The target is a tetratricopeptide repeat protein from Nonomuraea wenchangensis.

Target sequence: MRAYREALRRCPDDRAALSLLGLQLIETGRAAEAVSLLVKVAGGRSRDADLLLVLGTAQLATEPERGRRTLARFLAVAPAGHPAVPRIRDLLLHPVPRYRLNVGT

Starting minibinder sequence: SLTRAERDRRVREVLLMAITRNEGRVEYFMKQDPEKESLKKIRALLGELRALAEAGKTVEELEEAIEAKAKEDPFLGQLAANLLLKAEQKVDAE

A model of the two together, with the target as the first chain:
């Protein structure tokens, strides 16, 4: 907790660093902390596809219905050819299990 | 049931896989902003960790290097610590 709060202080608007930190939190079983980190930056008005992808992935682990809505927003804003689009489209066509998803950018 | 040396070797193997995955993520973001200083620093950190793991450093030696990095840059130190912690967790769960 303390270390990523320090990272936020140093680079509060560094969206790439926040995305990488969020992915690390998800991969260590700390998805709720990733949501707390990212929701302030990638909330309801964000059009940053990579932030929405990480936030939505974290939310799938904590609140699946909200995670699916966030990932739908990712699809709406993602640039053509974004590497995660095929995987997320497939994910939203099927029910999401409550186990940890394989996360990649 | 693993000896300490066998555990350290497995941890290094899992750590190297995680390093490679994160190098790919950094390169993805670098295509969007090649001059971003934070990404250059993260790439350099991942390269340093890779060199230590490939040199056969023990988990204790890796922890010492990460602690030294954390004194210079707390964000980079935490990122490296998370990579090592996850690798240890995966090996210990085997």
């Amino acid at each position: 907790m303390r270390a990523y709060r320090e990272a936020l202080r140093r680079c509060p608007d560094d969206r790439a660093a926040l995305s990488l930190l969020g992915l690390q939190l998800i991969e260590t079983g700390r998805a709720a902390e990733a949501v707390s980190l990212l929701v302030k930056v990638a909330g309801g008005r964000s059009r940053d596809a990579d932030l929405l992808l990480v936030l939505g992935t974290a939310q799938l682990a904590t609140e699946p219905e909200r995670g699916r809505r966030t990932l739908a927003r990712f699809l709406a804003v993602a640039p053509a050819g974004h590497p995660a689009v095929p995987r997320i489209r497939d994910l939203l066509l099927h029910p999401v299990p409550r186990y940890r998803l394989n996360v990649g950018t | 049931s693993l000896t300490r040396a066998e555990r350290d070797r497995r941890v290094r193997e899992v750590l190297l896989m995680a390093i490679t995955r994160n190098e790919g993520r950094v390169e993805y973001f670098m295509k969007q902003d090649p001059e971003k200083e934070s990404l250059k620093k993260i790439r350099a950190l991942l390269g340093e960790l890779r060199a230590l793991a490939e040199a056969g450093k023990t988990v204790e030696e890796l922890e010492e290097a990460i602690e030294a990095k954390a004194k210079e840059d707390p964000f980079l130190g935490q990122l490296a610590a998370n990579l090592l912690l996850k690798a240890e967790q995966k090996v210990d769960a085997e």

All structures and outcomes here come from modelling, so each statement about binding is a prediction, not a measurement.

## Round 1: Position 28

In the binder's first helix, Tyr28 hydrogen-bonds to target Asp50 and His82 and rests against Asp50 and Pro83. What does p.Tyr28Asn do to the starting design, our initial baseline?

Result: Computed binding goes down sharply, and the model cannot place the binder reliably. Asparagine can form hydrogen bonds, but probably lacks the reach and ring surface that let tyrosine span these partners.

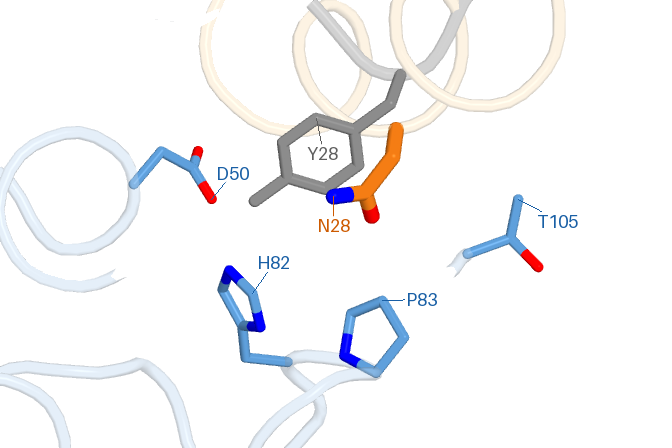
The p.Tyr28Asn site with target Asp50, His82, Pro83 and Thr105, showing the old side chain in gray, the new in orange and target residues in blue. Each close-up shows one of several predicted models, with close polar atoms joined by dashes; a bond that most other predictions lack is treated as absent in the text.

## Round 2: Position 29

Next door, binder Phe29 lies against target Ala16, Ser19, Leu20 and Asp50. How does p.Phe29Met fare?

Result: The predicted effect is negative, and the binder's placement becomes uncertain. Methionine is hydrophobic too, but a flexible chain may cover this patch less well than a flat ring.

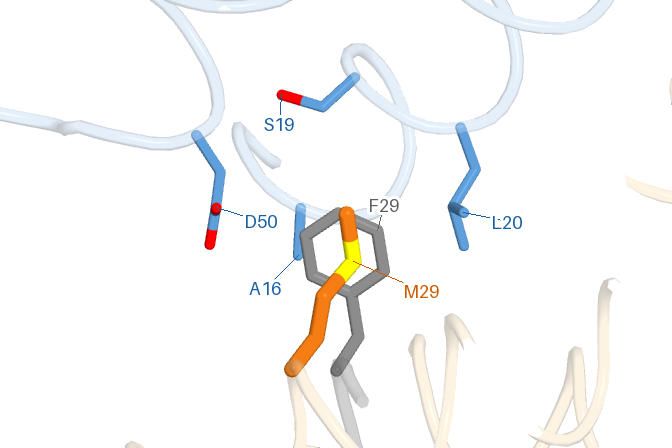
The p.Phe29Met site with target Ala16, Ser19, Leu20 and Asp50.

## Round 3: Positions 25 and 78

Binder Arg25, in helix 1, lies along target Leu20 and Leu23 and forms a salt bridge with Glu27. Binder Gln78, in helix 4, touches target Ala3. What follows from p.Arg25Ala with p.Gln78His?

Result: The pair is computed to be strongly unfavorable, with no dependable binding geometry. Alanine has neither arginine's charge nor its long stem, a plausible cause, although the histidine may also contribute.

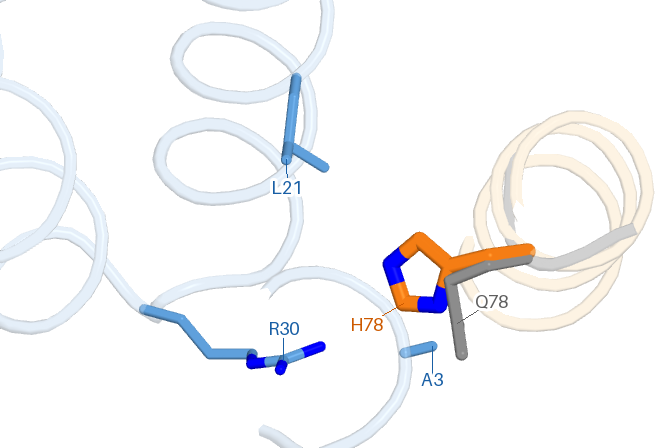
The p.Gln78His site, with the variant laid onto the earlier design's pose, near target Ala3, Leu21 and Arg30.

## Round 4: Positions 29 and 86

Binder Lys86, in helix 4, touches target Glu27 and Thr28 and hydrogen-bonds to the Glu27 backbone. What happens when p.Lys86Glu accompanies p.Phe29Ile, which replaces the binder's ring over target Ala16 and Leu20?

Result: Computed binding goes far down, and no trustworthy pose emerges. Glutamate could repel target Glu27, and branched isoleucine could fit poorly where the ring sat. Their shares cannot be separated.

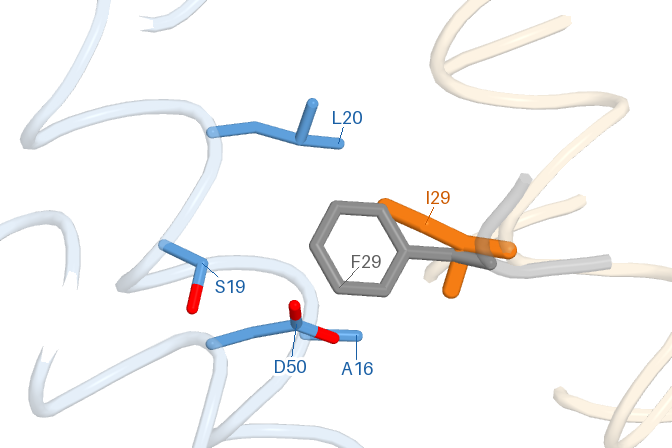
The p.Phe29Ile site with target Ala16, Ser19, Leu20 and Asp50.

## Round 5: Position 47

Gly47, in the binder's second helix, has no lasting contact with the target. What is the effect of p.Gly47Asp?

Result: The mutation is computed to be favorable and joins the baseline. Asp47 also stays clear of the target, so contacts do not explain the gain. Replacing flexible glycine may steady the helix.

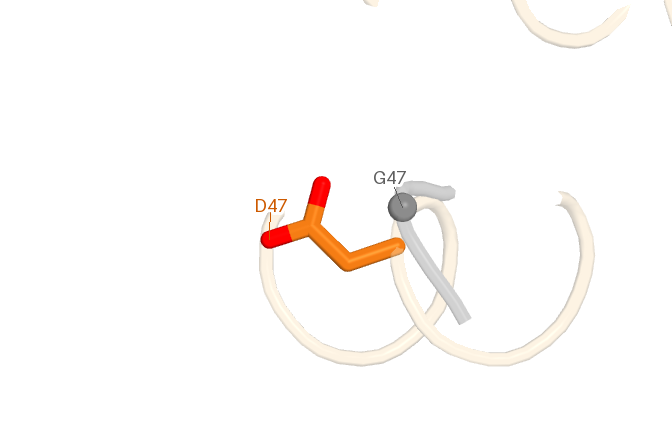
The p.Gly47Asp site, with no target residue close enough to draw.

## Round 6: Position 79

Binder Leu79, in helix 4, sits against target Gln24 and makes a backbone hydrogen bond with Tyr4. How does p.Leu79Met compare?

Result: Computed binding goes up greatly, and Met79 is carried forward. It touches target Leu20 as well as Gln24, and the backbone hydrogen bond is now with Gln24. Binder Asn82 gains a hydrogen bond to Gln24 and binder Leu85 meets target Thr28, while binder Gln78 and Leu83 lose touch with target Tyr4 and Gln24, respectively. The longer, unbranched side chain seems to reach Leu20 and let the helix settle differently.

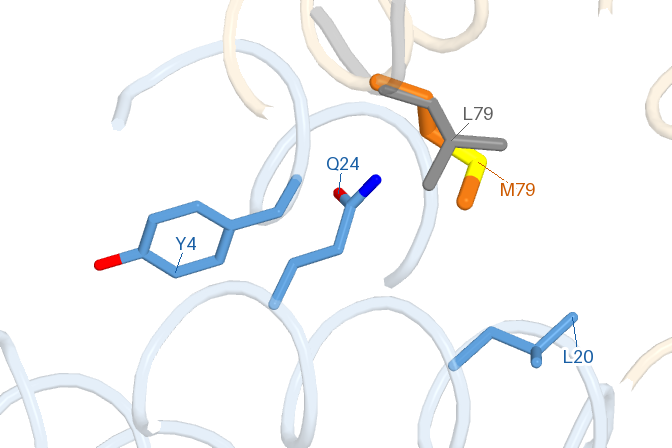
The p.Leu79Met site with target Tyr4, Leu20 and Gln24.

## Round 7: Position 74

Binder Pro74, in helix 4, only grazes target Ala3, Glu6 and Arg10. What does p.Pro74Gly bring?

Result: The predicted effect is negative. Gly74 still brushes Ala3 and Arg10, so the contacts explain little. Proline's rigidity may help position the neighboring binder Phe75, which lies against the target.

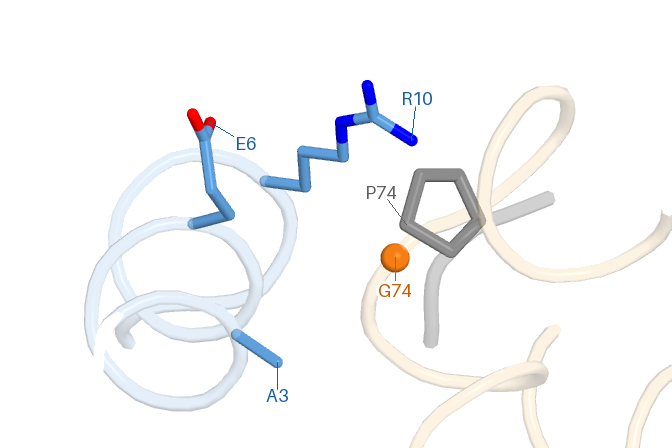
The p.Pro74Gly site with target Ala3, Glu6 and Arg10.

## Round 8: Position 29

Binder Phe29 covers target Ala16, Ser19, Leu20 and Asp50. What comes of adding a hydroxyl through p.Phe29Tyr?

Result: The mutation is computed to be unfavorable. Tyr29 keeps Ala16, Leu20 and Asp50 but loses Ser19. The hydroxyl finds no hydrogen bond with the target and may nudge the ring out of place.

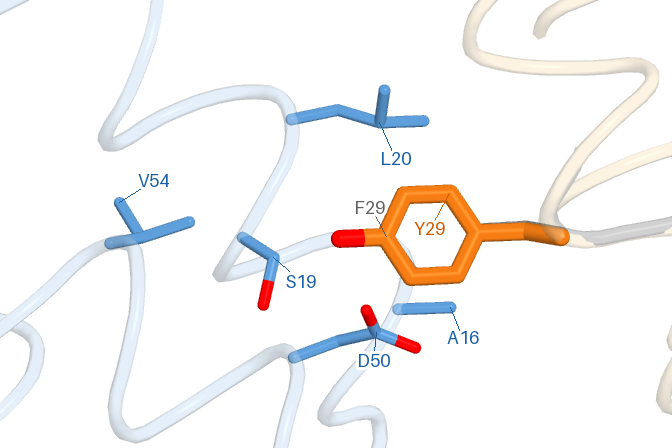
The p.Phe29Tyr site with target Ala16, Ser19, Leu20, Asp50 and Val54.

## Round 9: Position 29

How does p.Phe29Ser, putting a small polar residue in place of the binder's ring, fare against that same target patch?

Result: Computed binding goes down steeply. Ser29 makes no persistent target contact, and binder Tyr28 loses its hydrogen bonds to target Asp50 and His82. The ring apparently both fills the patch and keeps its neighbor in position.

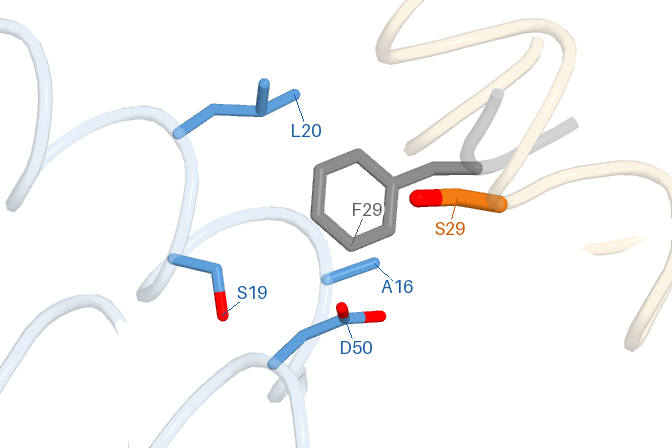
The p.Phe29Ser site with target Ala16, Ser19, Leu20 and Asp50.

## Round 10: Positions 25 and 82

Binder Arg25 pairs with target Glu27 and lies over Leu20 and Leu23. Binder Asn82, in helix 4, rests on target Gln24 and hydrogen-bonds to it and Arg30. What do p.Arg25Trp and p.Asn82Asp do together?

Result: The predicted effect is strongly negative, and the complex cannot be modelled with confidence. Tryptophan is bulky and cannot form the salt bridge, while aspartate gives up the amide's hydrogen-bond donor. Either could be responsible.

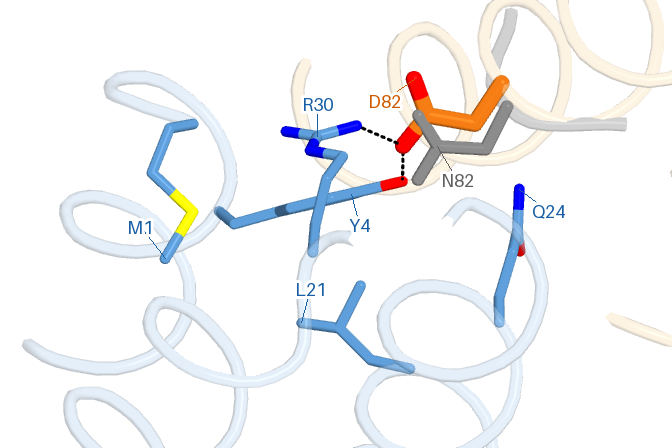
The p.Asn82Asp site with target Met1, Tyr4, Leu21, Gln24 and Arg30.

## Round 11: Position 32

Binder Gln32, in helix 1, hydrogen-bonds to target Asp50. What is the outcome of p.Gln32Leu?

Result: The mutation is computed to be highly unfavorable. Leu32 only skims Asp50, although binder Gln78 and Asn82 gain contacts with target Tyr4. A nonpolar side chain probably leaves the charged Asp50 short of a partner.

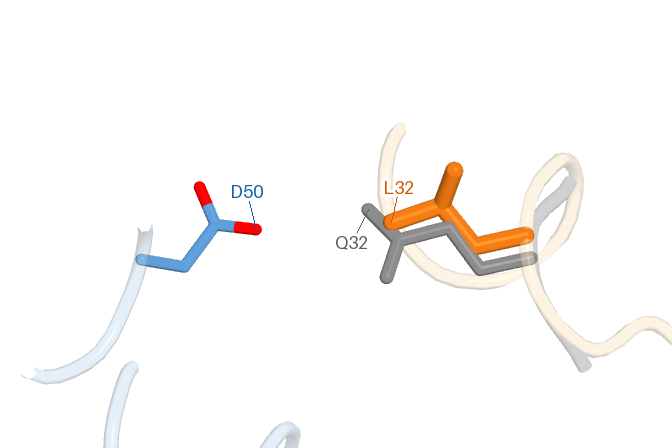
The p.Gln32Leu site with target Asp50.

## Round 12: Positions 25 and 29

Binder Arg25 and Phe29 both touch target Leu20, with the arginine also bridging to Glu27 and the ring extending to Ala16, Ser19 and Asp50. How does p.Arg25Gln with p.Phe29Ile fare?

Result: Computed binding goes down by a wide margin, leaving the binder's position unresolved. Losing both the charge and the ring likely undermines helix 1, but neither mutation is tested alone.

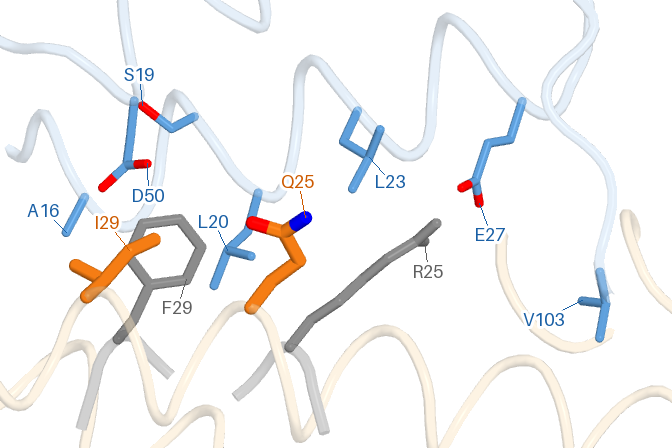
The p.Phe29Ile and p.Arg25Gln sites with target Ala16, Ser19, Leu20, Leu23, Glu27, Asp50 and Val103.

## Round 13: Position 29

What happens with p.Phe29Leu, which offers an aliphatic side chain where the binder's ring meets target Ala16, Ser19, Leu20 and Asp50?

Result: The predicted effect is large and negative. Leu29 retains Ala16 and Leu20 but misses Ser19 and Asp50, and binder Arg21 loses its salt bridge to target Glu27. Hydrophobicity alone seems insufficient without the ring's size and shape.

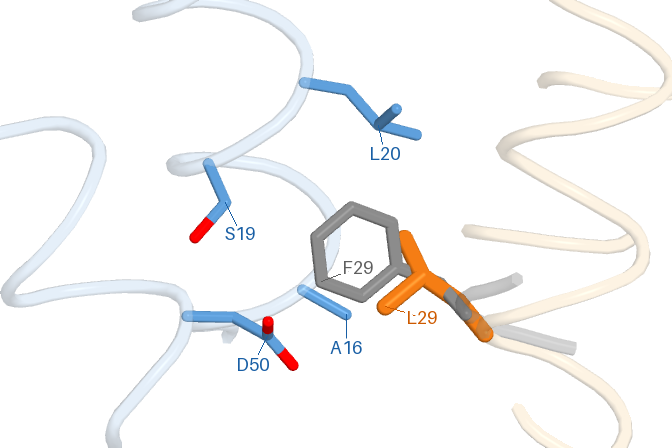
The p.Phe29Leu site with target Ala16, Ser19, Leu20 and Asp50.

## Round 14: Position 29

Glutamine is fairly long and ends in a flat amide. What does p.Phe29Gln do at the same binder position?

Result: It is computed to be very unfavorable. Gln29 touches only target Ala16, and binder Tyr28 loses its hydrogen bond to target Asp50. Binder Met79 and Leu83 pick up target Leu21 and Gln24, respectively, without making up the loss. A polar amide probably suits the largely nonpolar patch poorly.

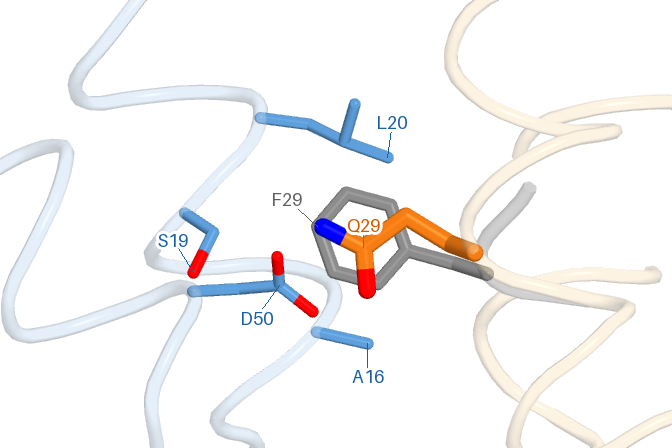
The p.Phe29Gln site with target Ala16, Ser19, Leu20 and Asp50.

## Round 15: Positions 26 and 28

In helix 1, binder Val26 lightly brushes target Leu20, while binder Tyr28 hydrogen-bonds to target Asp50 and His82 and leans on Pro83. What follows from p.Val26Ile with p.Tyr28Phe?

Result: Computed binding goes down heavily. Ile26 sits more firmly on Leu20, but Phe28 keeps only Pro83. In helix 4, binder Asn82 loses its hydrogen bond to target Gln24 and binder Leu85 leaves target Thr28, while binder Gln78 and Leu83 regain target Tyr4 and Gln24. The missing hydroxyl is a likely cause, though the isoleucine cannot be excluded.

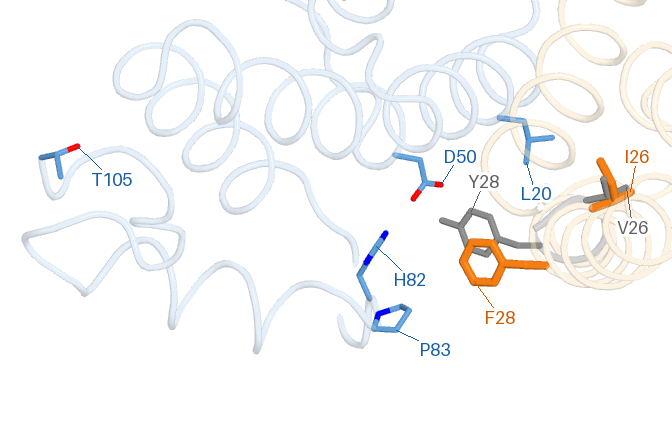
The p.Tyr28Phe and p.Val26Ile sites with target Leu20, Asp50, His82, Pro83 and Thr105.

## Round 16: Positions 68 and 86

Binder Ala68, in helix 3, makes no sustained target contact. Binder Lys86 rests on target Glu27 and hydrogen-bonds to its backbone. How does p.Ala68Glu with p.Lys86Tyr compare?

Result: The predicted effect is positive, and both mutations enter the baseline. Glu68 remains off the interface, and Tyr86 lies against Glu27 without the hydrogen bond. The ring may provide a broader surface, or the glutamate may help the binder's fold, but the contacts do not settle which matters.

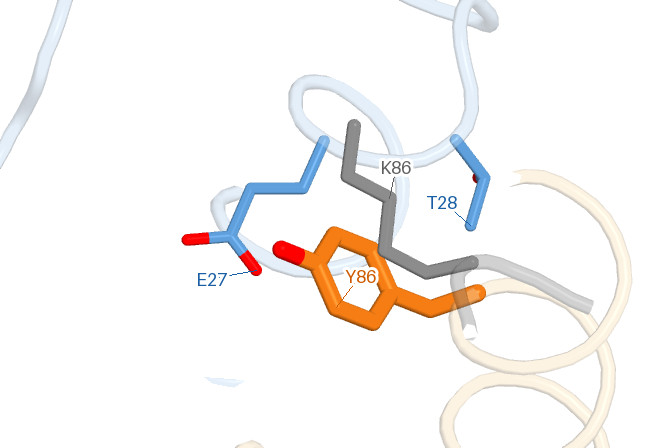
The p.Lys86Tyr site with target Glu27 and Thr28.

## Round 17: Position 78

Binder Gln78 touches target Ala3. What does introducing a negative charge through p.Gln78Glu do?

Result: Computed binding is essentially unchanged, and the baseline keeps Gln78. Glu78 contacts target Tyr4 instead, binder Lys36 gains contact with target Asp14, and binder Gln32 loses a hydrogen bond to target Arg15. These small shifts may offset one another.

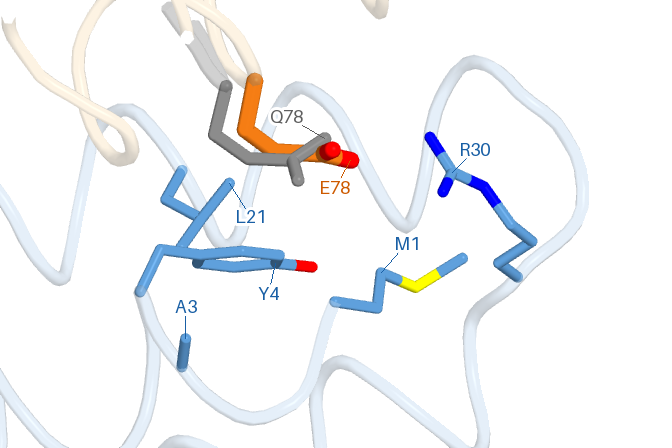
The p.Gln78Glu site with target Met1, Ala3, Tyr4, Leu21 and Arg30.

## Round 18: Position 21

Binder Arg21, in helix 1, forms a salt bridge with target Glu27. What is the effect of p.Arg21Gln?

Result: The predicted effect is about neutral, so Arg21 stays. Gln21 makes only glancing contact with Glu27, and binder Asn82 gains a hydrogen bond to target Tyr4. This salt bridge may be dispensable because binder Arg25 also pairs with Glu27.

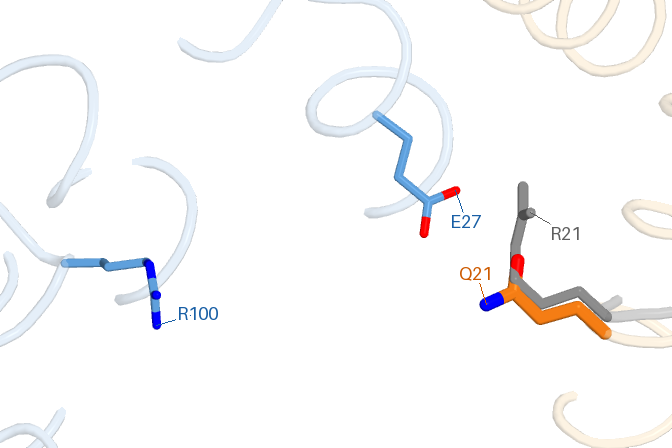
The p.Arg21Gln site with target Glu27 and Arg100.

## What the target wants

The best design carries p.Gly47Asp, p.Ala68Glu, p.Leu79Met and p.Lys86Tyr. Its predicted binding is far better than the starting design's, and its interface is modelled with confidence.

Final sequence: SLTRAERDRRVREVLLMAITRNEGRVEYFMKQDPEKESLKKIRALLDELRALAEAGKTVEELEEAIEEKAKEDPFLGQMAANLLLYAEQKVDAE

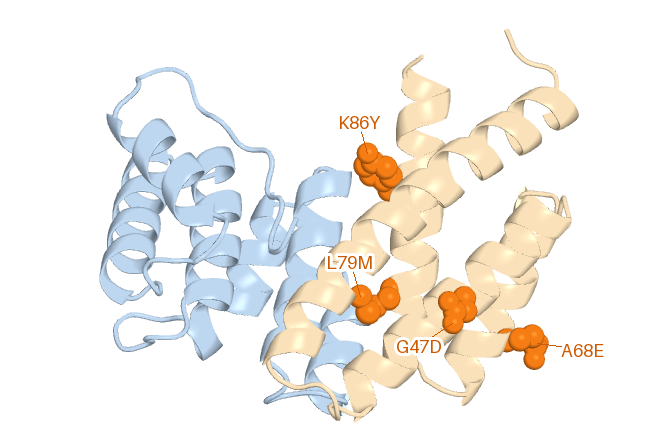
The final complex, with the target in pale blue, the binder in pale orange and side chains that differ from the start as orange spheres.

On binder helix 1, the predictions favor phenylalanine at 29 over target Ala16 and Leu20, ahead of every replacement tried. They favor tyrosine at 28 and glutamine at 32, which hydrogen-bond to target Asp50. Arginine at 25 appears to suit target Leu20, Leu23 and Glu27, although it is only ever changed alongside another residue.

On binder helix 4, they favor methionine at 79, reaching target Leu20 and Gln24, and proline over glycine at 74. Asn82 supplies hydrogen bonds to target Gln24 and Arg30, and Tyr86 covers target Glu27, though neither is tested alone. Binder Phe75, against target Ala7, Ala17 and Leu21, is never varied. Away from the interface, aspartate is preferred to glycine at 47, while binder positions 21 and 78 tolerate glutamine and glutamate, respectively.

The predictions argue against shrinking or adding polarity to the ring at 29, removing the hydrogen-bonding groups that face target Asp50, and, more tentatively, giving up the positive charge at 25.